The target is an NAD(P)-dependent oxidoreductase from Actinomycetes.

Target sequence: MTVIGLGPMGRAMAASLLRSGHPVTVWNRTPGRADDLVAGGATLAPTPTAAVAASELTILSLTDYQAMYDILGLGGATSRASSVLAGKVLVNLSSDTPDASRDAARWAAVHGASFVTGGVMVPAPAVGGPGAHVFYSGPRAVFDAHEPALRQIGEPRYLGADPGLAQLFYQAHLDVFLTALSSL

Starting minibinder: LAEAIRRLREDYAEALREVFRRHREKARRSDLGSPEEAEAARRWLIMEVGRLFGENAVVFYDILQAHS

Modelled complex:
Amino acid sequence: MTVIGLGPMGRAMAASLLRSGHPVTVWNRTPGRADDLVAGGATLAPTPTAAVAASELTILSLTDYQAMYDILGLGGATSRASSVLAGKVLVNLSSDTPDASRDAARWAAVHGASFVTGGVMVPAPAVGGPGAHVFYSGPRAVFDAHEPALRQIGEPRYLGADPGLAQLFYQAHLDVFLTALSSL
Amino acid sequence: LAEAIRRLREDYAEALREVFRRHREKARRSDLGSPEEAEAARRWLIMEVGRLFGENAVVFYDILQAHS
């Protein structure tokens, strides 16, 4: 398994996968964030391309989807294909819009990759623990093939095939939350 | 559908009020304690709000599935 992006959330996911006995490769733009993970048995890739190449499945935990394009050196959703992505599965757990997820799924398909959108419904300290939930959208067969690994970061729940559903669900639920909060 | 979501919002708000009430009590005690106690109260709040967010995401999911 590969994890790209080692903010608090990405580190928590990588640590949970390591504890589950998965081989874990990590990469982050800021090198020092991987130290505890490497001490725990993770492999630090020298480049994001090497990180993607190391595993069938790559989890992205970044600020937004533009960060994914910048890191992979592809320049944006409409950029030309890269052979490093061919046959790979990308699971993007970063926050963005439903349309950004649909654009990313089209972009991944152009590069021969499968794309799954996800939304993590718990803070980083709760990842891999009781009550952690993660909601996914994208190709059902791809989700089903990787569900056992995805279960290690939280209870996986499938929303449907439209790549935008995970971000739409997250935004709709966030609206419910903020409305409830404003009534205090 | 709209009624079910309204009920979810009401239950959510009630649960949040209790969490914030309990946090205010913890924070009051931590003003008399160490920096470690203040940080523990903040972490407790983050975890409890996060727990409610996750649990109510599941309730919201169940509502949508029942009306699909």
């Amino acid at each position: 398994m590969t994890v790209i992006g080692l903010g608090p959330m990405g580190r928590a996911m990588a640590a949970s996968l390591l504890r589950s006995g998965h081989p874990v490769t990590v990469w982050n733009r800021t090198p020092g964030r991987a130290d505890d993970l490497v001490a725990g048995g993770a492999t630090l890739a020298p480049t994001p391309t090497a990180a993607v190449a190391a595993s069938e499945l790559t989890i992205l935990s970044l600020t937004d989807y533009q960060a994914m394009y910048d890191i992979l050196g592809l320049g944006g959703a409409t950029s030309r294909a890269s052979s490093v992505l061919a046959g790979k599965v990308l699971v993007n757990l970063s926050s963005d819009t439903p349309d950004a997820s649909r654009d990313a799924a089209r972009w991944a398909a152009v590069h021969g990759a499968s794309f799954v959108t996800g939304g993590v419904m718990v803070p980083a300290p709760a990842v891999g623990g009781p009550g952690a939930h993660v909601f996914y959208s994208g190709p059902r067969a791809v989700f089903d093939a990787h569900e056992p690994a995805l279960r290690q970061i939280g209870e996986p729940r499938y929303l449907g095939a439209d790549p935008g559903l995970a971000q739409l669900f997250y935004q709709a639920h966030l609206d419910v939350f903020l409305t409830a909060l404003s009534s205090l | 559908l709209a009624e079910a979501i309204r009920r979810l919002r009401e239950d959510y708000a009630e649960a949040l009020r209790e969490v914030f009430r309990r946090h205010r009590e913890k924070a009051r005690r931590s003003d008399l304690g160490s920096p470690e106690e203040a940080e523990a109260a903040r972490r407790w709040l983050i975890m409890e709000v996060g727990r409610l967010f996750g649990e109510n995401a599941v309730v919201f999911y169940d509502i949508l599935q029942a009306h699909s």

None of these binders has been made or assayed, so every structure and outcome is a computed prediction.

## Positions 8 and 16

The first mutant has phenylalanine in place of Leu8, which touches the target's Val176, and tyrosine in place of Leu16, which meets its Phe177, Leu181 and Leu184. Predicted affinity is far lower, and no reliable pose emerges. The rings may crowd the interface, though neither can be blamed individually.

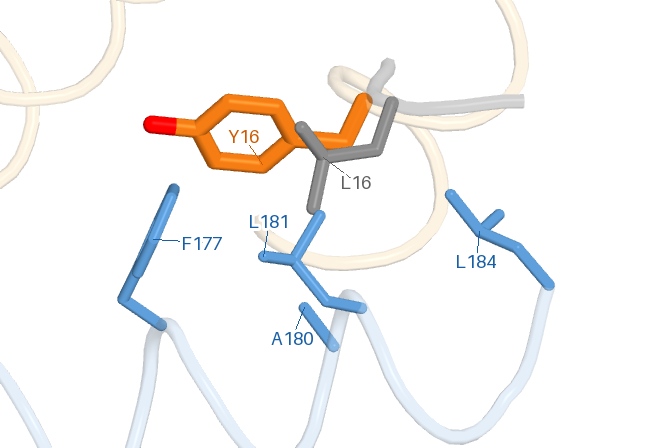
Tyrosine (new, orange) in place of Leu16 (old, gray), with target residues Phe177, Ala180, Leu181 and Leu184 (blue). Only one of the repeated predictions is pictured each time, with dashes for its possible hydrogen bonds; the discussion ignores those that don't recur across predictions.

## Position 60

Glutamate goes in place of Phe60, which lies against the target's Phe169, Ala172 and His173. The result is much lower predicted affinity and an uncertain pose. Trading a ring for a charge probably sacrifices nonpolar packing.

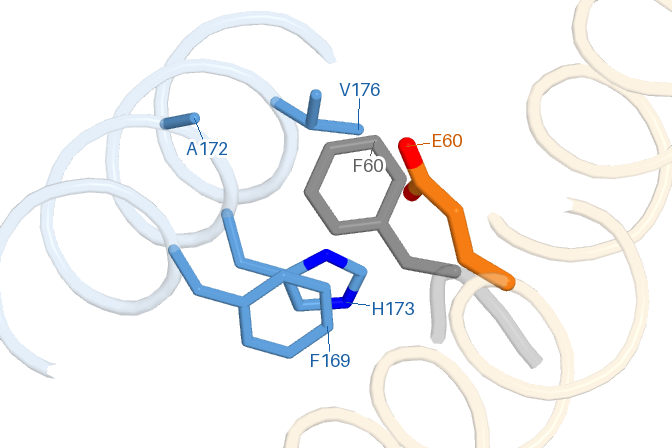
Glutamate in place of Phe60, with target Phe169, Ala172, His173 and Val176.

## Position 61

This mutant has glutamine in place of Tyr61, which contacts the target's Phe135, Leu159 and Phe169 and hydrogen-bonds to its Tyr158 backbone. Predicted affinity is higher, making this the best design so far. Glutamine keeps those contacts and adds packing and a hydrogen bond with target Arg157, which also gains a salt bridge to binder Asp62. That polar network likely explains the gain.

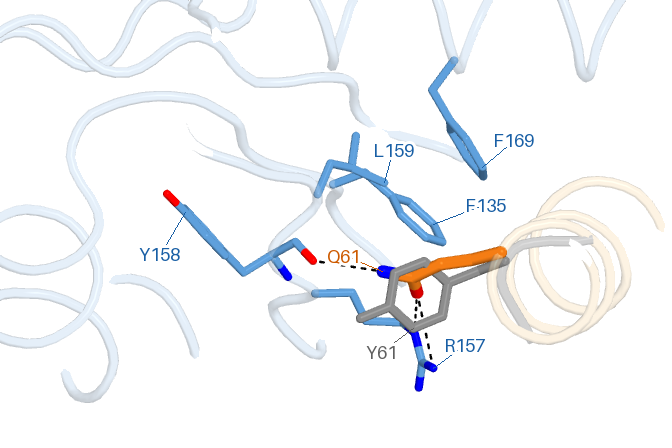
Glutamine in place of Tyr61, with target Phe135, Arg157, Tyr158, Leu159 and Phe169.

## Positions 12 and 23

Methionine goes in place of Tyr12, and asparagine in place of His23. Tyr12 hydrogen-bonds to the target's His173 and also touches its Val176, Phe177 and Ala180, while His23 has no lasting contact. With higher predicted affinity, both edits carry forward.

Met12 keeps only Phe177 and Ala180, and Asn23 stays clear of the target. Meanwhile, binder Leu52 reaches Phe177 and binder Asn56 hydrogen-bonds to His173. Removing the ring may let these neighbors settle in, but the two edits are not separated.

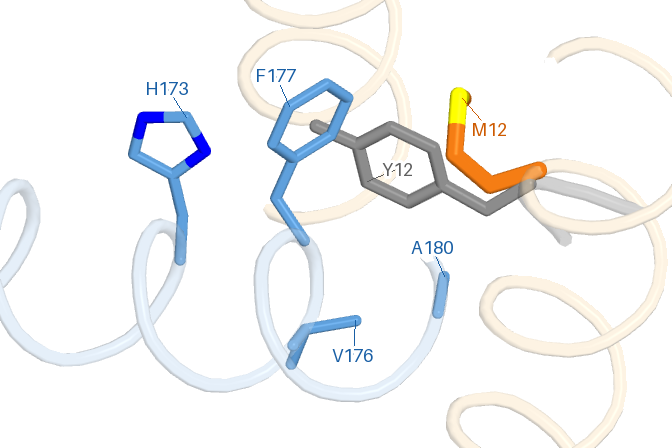
Methionine in place of Tyr12, with target His173, Val176, Phe177 and Ala180.

## Positions 58 and 61

Here serine stands in place of Val58, which touches the target's His133 and Arg157, and glutamate in place of Gln61, the hydrogen-bonding partner of Arg157 and Tyr158. Predicted affinity is far lower, with no dependable pose. Lost valine packing, a partly buried charge, or both could be responsible.

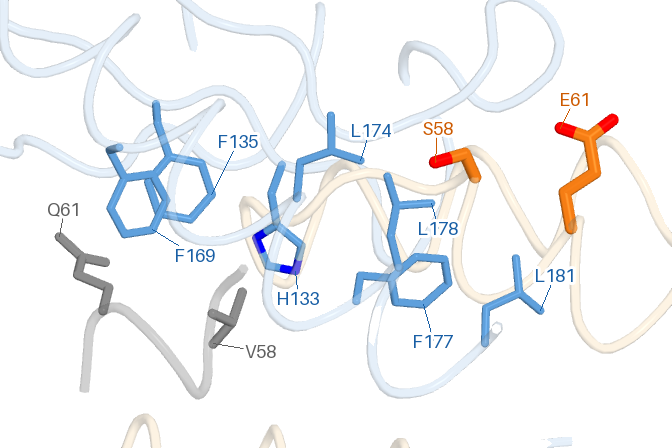
Glutamate in place of Gln61 and serine in place of Val58, overlaid on the earlier pose, with target residues including His133, Phe135 and Phe169.

## Position 62

The edit is glutamate in place of Asp62, the salt-bridge partner of target Arg157. Predicted affinity comes out lower. Glutamate hardly reaches the arginine, and binder Gln61 loses its packing there and its bond to the target's Tyr158 backbone. The charge is unchanged, so the extra length probably upsets the geometry.

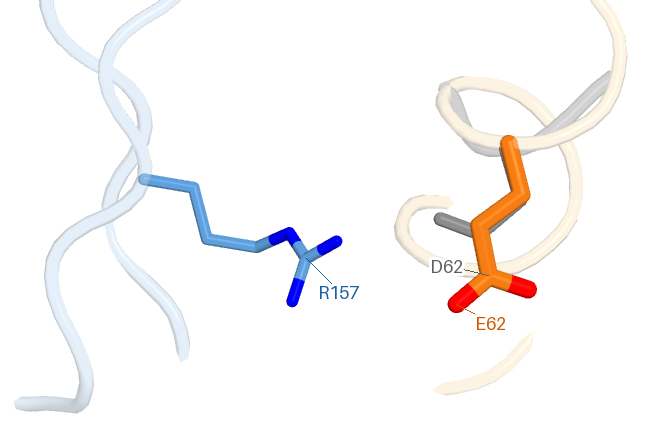
Glutamate in place of Asp62, with target Arg157.

## Position 13

Methionine goes in place of Ala13, which rests on the target's Ala180. This mutant has lower predicted affinity. Methionine keeps Ala180 and reaches target Ser183, and binder Gly54 regains a backbone hydrogen bond to target Met121. These gains do not explain the decline; perhaps a small residue simply fits better.

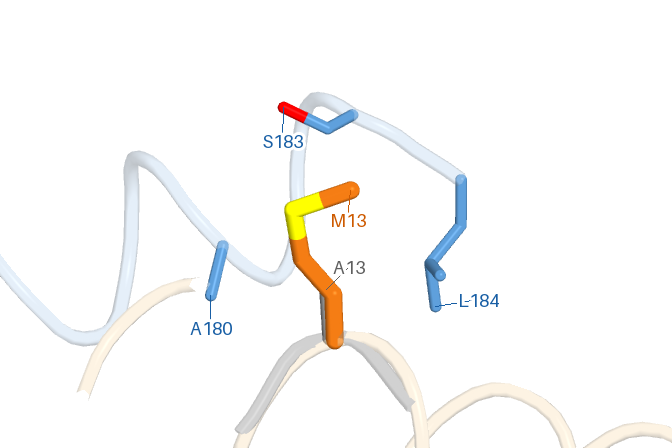
Methionine in place of Ala13, with target Ala180, Ser183 and Leu184.

## Positions 52 and 53

This mutant has arginine in place of Leu52 and aspartate in place of Phe53. Both old residues touch the target's Phe177, and Phe53 also meets its Met121, Tyr170, His173 and Leu174. Predicted affinity ends up far lower, and the binder cannot be placed with confidence. Charges likely suit this largely nonpolar surface poorly, though each edit's share is unknown.

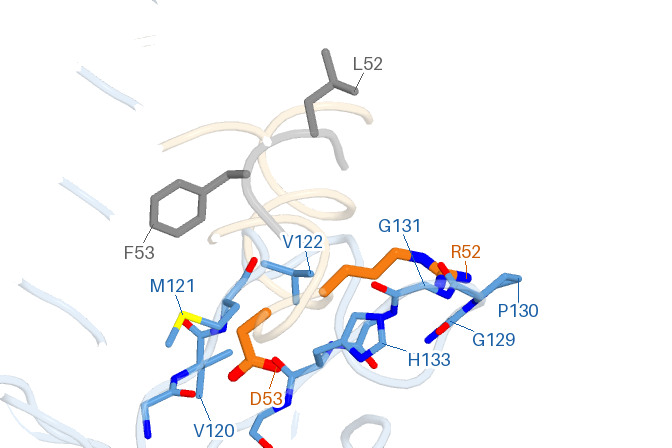
Aspartate in place of Phe53 and arginine in place of Leu52, overlaid on the earlier pose, with target residues including Met121, Val122 and His133.

## Position 56

Lysine goes in place of Asn56, which touches the target's Phe177 and hydrogen-bonds to the side chain and backbone of its His173. Predicted affinity is higher, and this becomes the best design so far.

Lysine only grazes His173. On the binder's first helix, Ile5, Arg9 and Met12 gain contact with target Val176, while Leu8 loses it. A small shift of that helix may outweigh the lost hydrogen bonds, showing that an edit can matter beyond its own contacts.

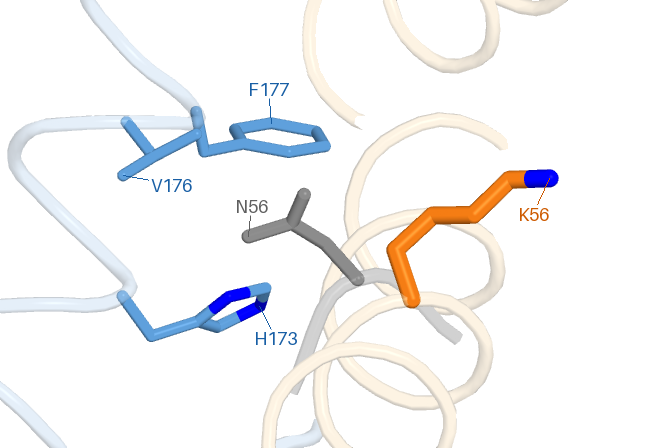
Lysine in place of Asn56, with target His173, Val176 and Phe177.

## Position 53

Methionine stands in place of Phe53, which nestles among the target's Met121, Tyr170, His173, Leu174 and Phe177. The edit leaves predicted affinity lower. Methionine loses Met121 but keeps the rest, including a backbone hydrogen bond to His173. Being nonpolar seems insufficient here: the broad ring probably fills the space better.

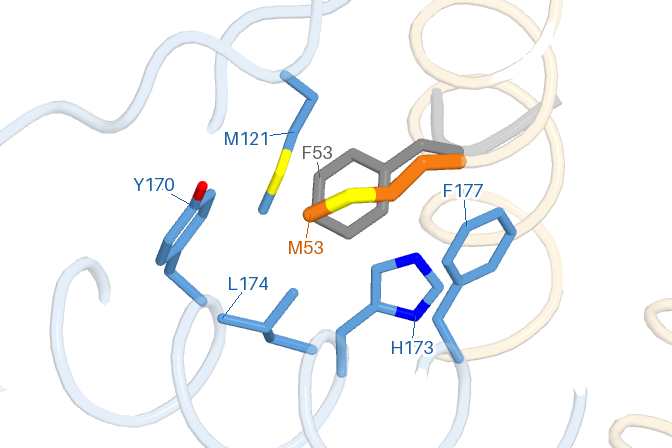
Methionine in place of Phe53, with target Met121, Tyr170, His173, Leu174 and Phe177.

## Position 47

Next comes tryptophan in place of Met47, which touches Pro125 and Ala126 of the target. Predicted affinity is lower. Tryptophan adds target Pro123, but binder Arg9 loses target Val176. The bulky ring may nudge the binder and loosen packing elsewhere.

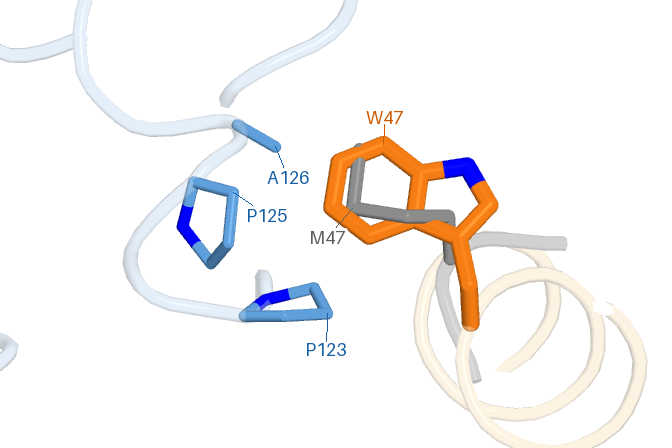
Tryptophan in place of Met47, with target Pro123, Pro125 and Ala126.

## Position 61 again

Aspartate goes in place of Gln61, which hydrogen-bonds to the target's Arg157 and Tyr158 beside its Phe135, Leu159 and Phe169. Far lower predicted affinity follows, without a trustworthy pose. Aspartate may be too short for those bonds, and it brings a charge to nonpolar neighbors. Tyrosine and glutamine are both neutral and can donate a hydrogen bond, which aspartate and glutamate normally cannot.

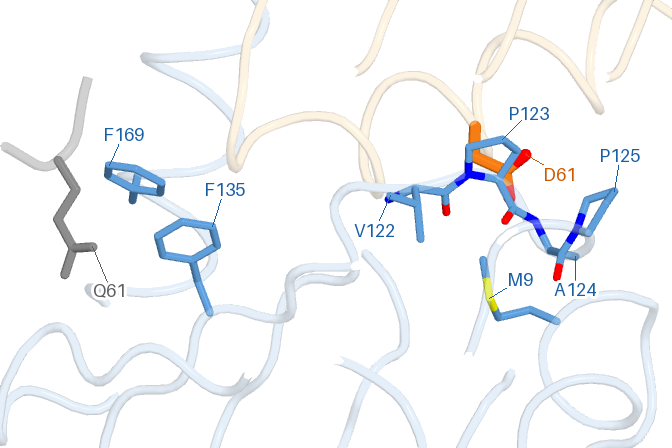
Aspartate in place of Gln61, overlaid on the earlier pose, with target residues including Phe135 and Phe169.

## Position 52

This mutant carries isoleucine in place of Leu52, a neighbor of the target's Phe177. Predicted affinity is about the same, so leucine stays. Isoleucine makes the same contact, suggesting that the branching pattern matters little.

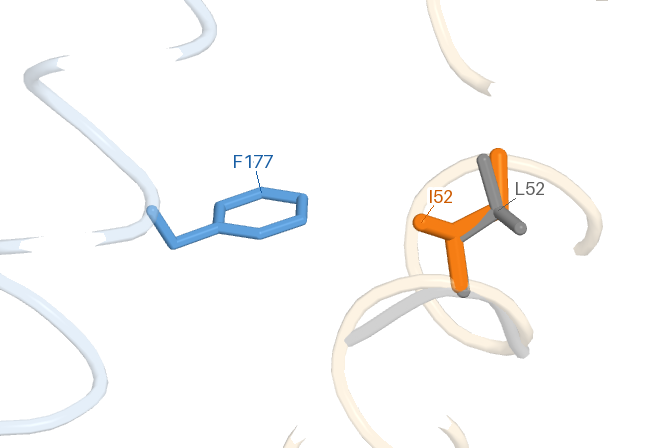
Isoleucine in place of Leu52, with target Phe177.

## Position 50

Leucine goes in place of Gly50, which only brushes the target's Met121, Val122 and Pro123. Predicted affinity hardly changes, and glycine is kept. Leucine packs against Pro123 while binder Met47 loses target Ala126, so gain and loss may cancel.

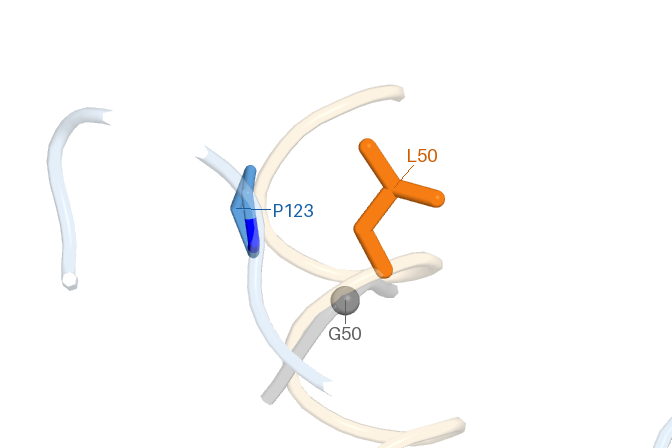
Leucine in place of Gly50, with target Pro123.

## Position 16

The edit puts phenylalanine in place of Leu16, which sits against the target's Phe177, Ala180, Leu181 and Leu184. The mutant's predicted affinity is much lower. The ring keeps the same partners, and binder Arg9 loses target Ala180, which hardly explains so large a drop. Together with the earlier tyrosine mutant, this suggests a site ill-shaped for aromatic rings.

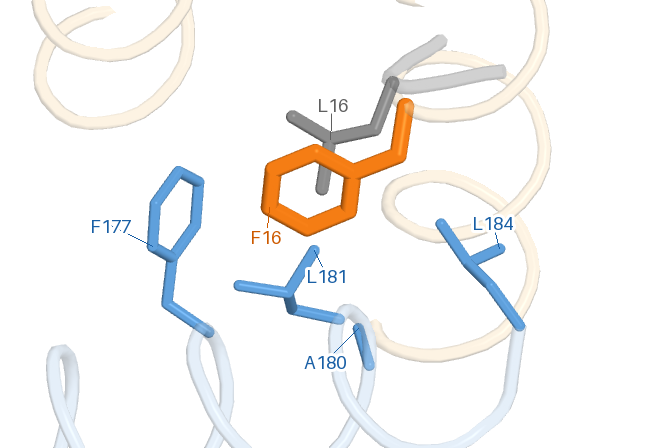
Phenylalanine in place of Leu16, with target Phe177, Ala180, Leu181 and Leu184.

## Position 47 again

Isoleucine goes in place of Met47, which contacts the target's Pro125 and Ala126. With predicted affinity essentially unchanged, methionine remains. Isoleucine keeps only Pro125, which binder Arg43 now touches too, perhaps making up the difference.

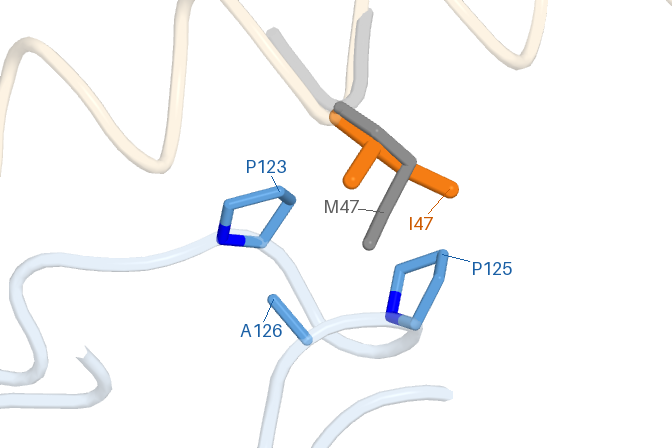
Isoleucine in place of Met47, with target Pro123, Pro125 and Ala126.

## The resulting design

The best design overall has methionine in place of Tyr12, asparagine in place of His23, lysine in place of Asn56 and glutamine in place of Tyr61. Its predicted affinity is far higher than the starting design's, and its interface is modelled with confidence.

Final sequence: LAEAIRRLREDMAEALREVFRRNREKARRSDLGSPEEAEAARRWLIMEVGRLFGEKAVVFQDILQAHS

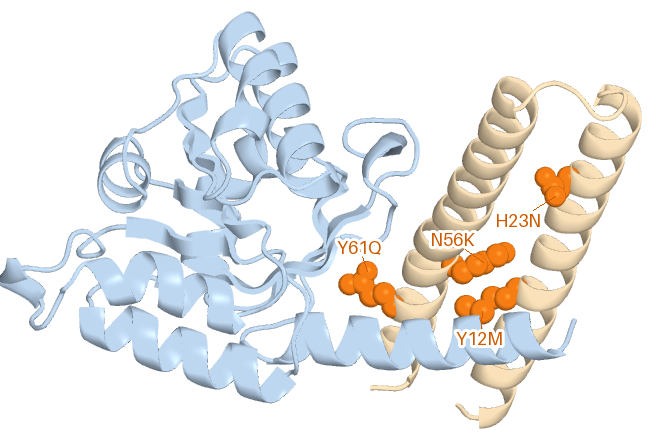
The final complex, with the target pale blue, the binder pale orange and the changed side chains as orange spheres.

## What this target wants

The predictions favor nonpolar packing along the target helix from Phe169 to Leu184. On the binder, that means phenylalanine at 53 and 60, leucine at 16, alanine at 13, and leucine or isoleucine at 52. Methionine at 12 is favored too, though only tried alongside asparagine at 23.

Around the target's Arg157, they favor neutral glutamine at binder position 61 and short aspartate at 62. Lysine is preferred to asparagine at 56 despite making little direct contact. Near the target's Pro123 and Pro125 there is some freedom: binder position 47 accepts methionine or isoleucine, and 50 accepts glycine or leucine.

The predictions argue against acidic residues at binder positions 60 and 61, charges at 52 and 53 together, an aromatic ring at 16, and extra bulk at 13 or 47. Touching more of the target does not by itself make predicted affinity higher.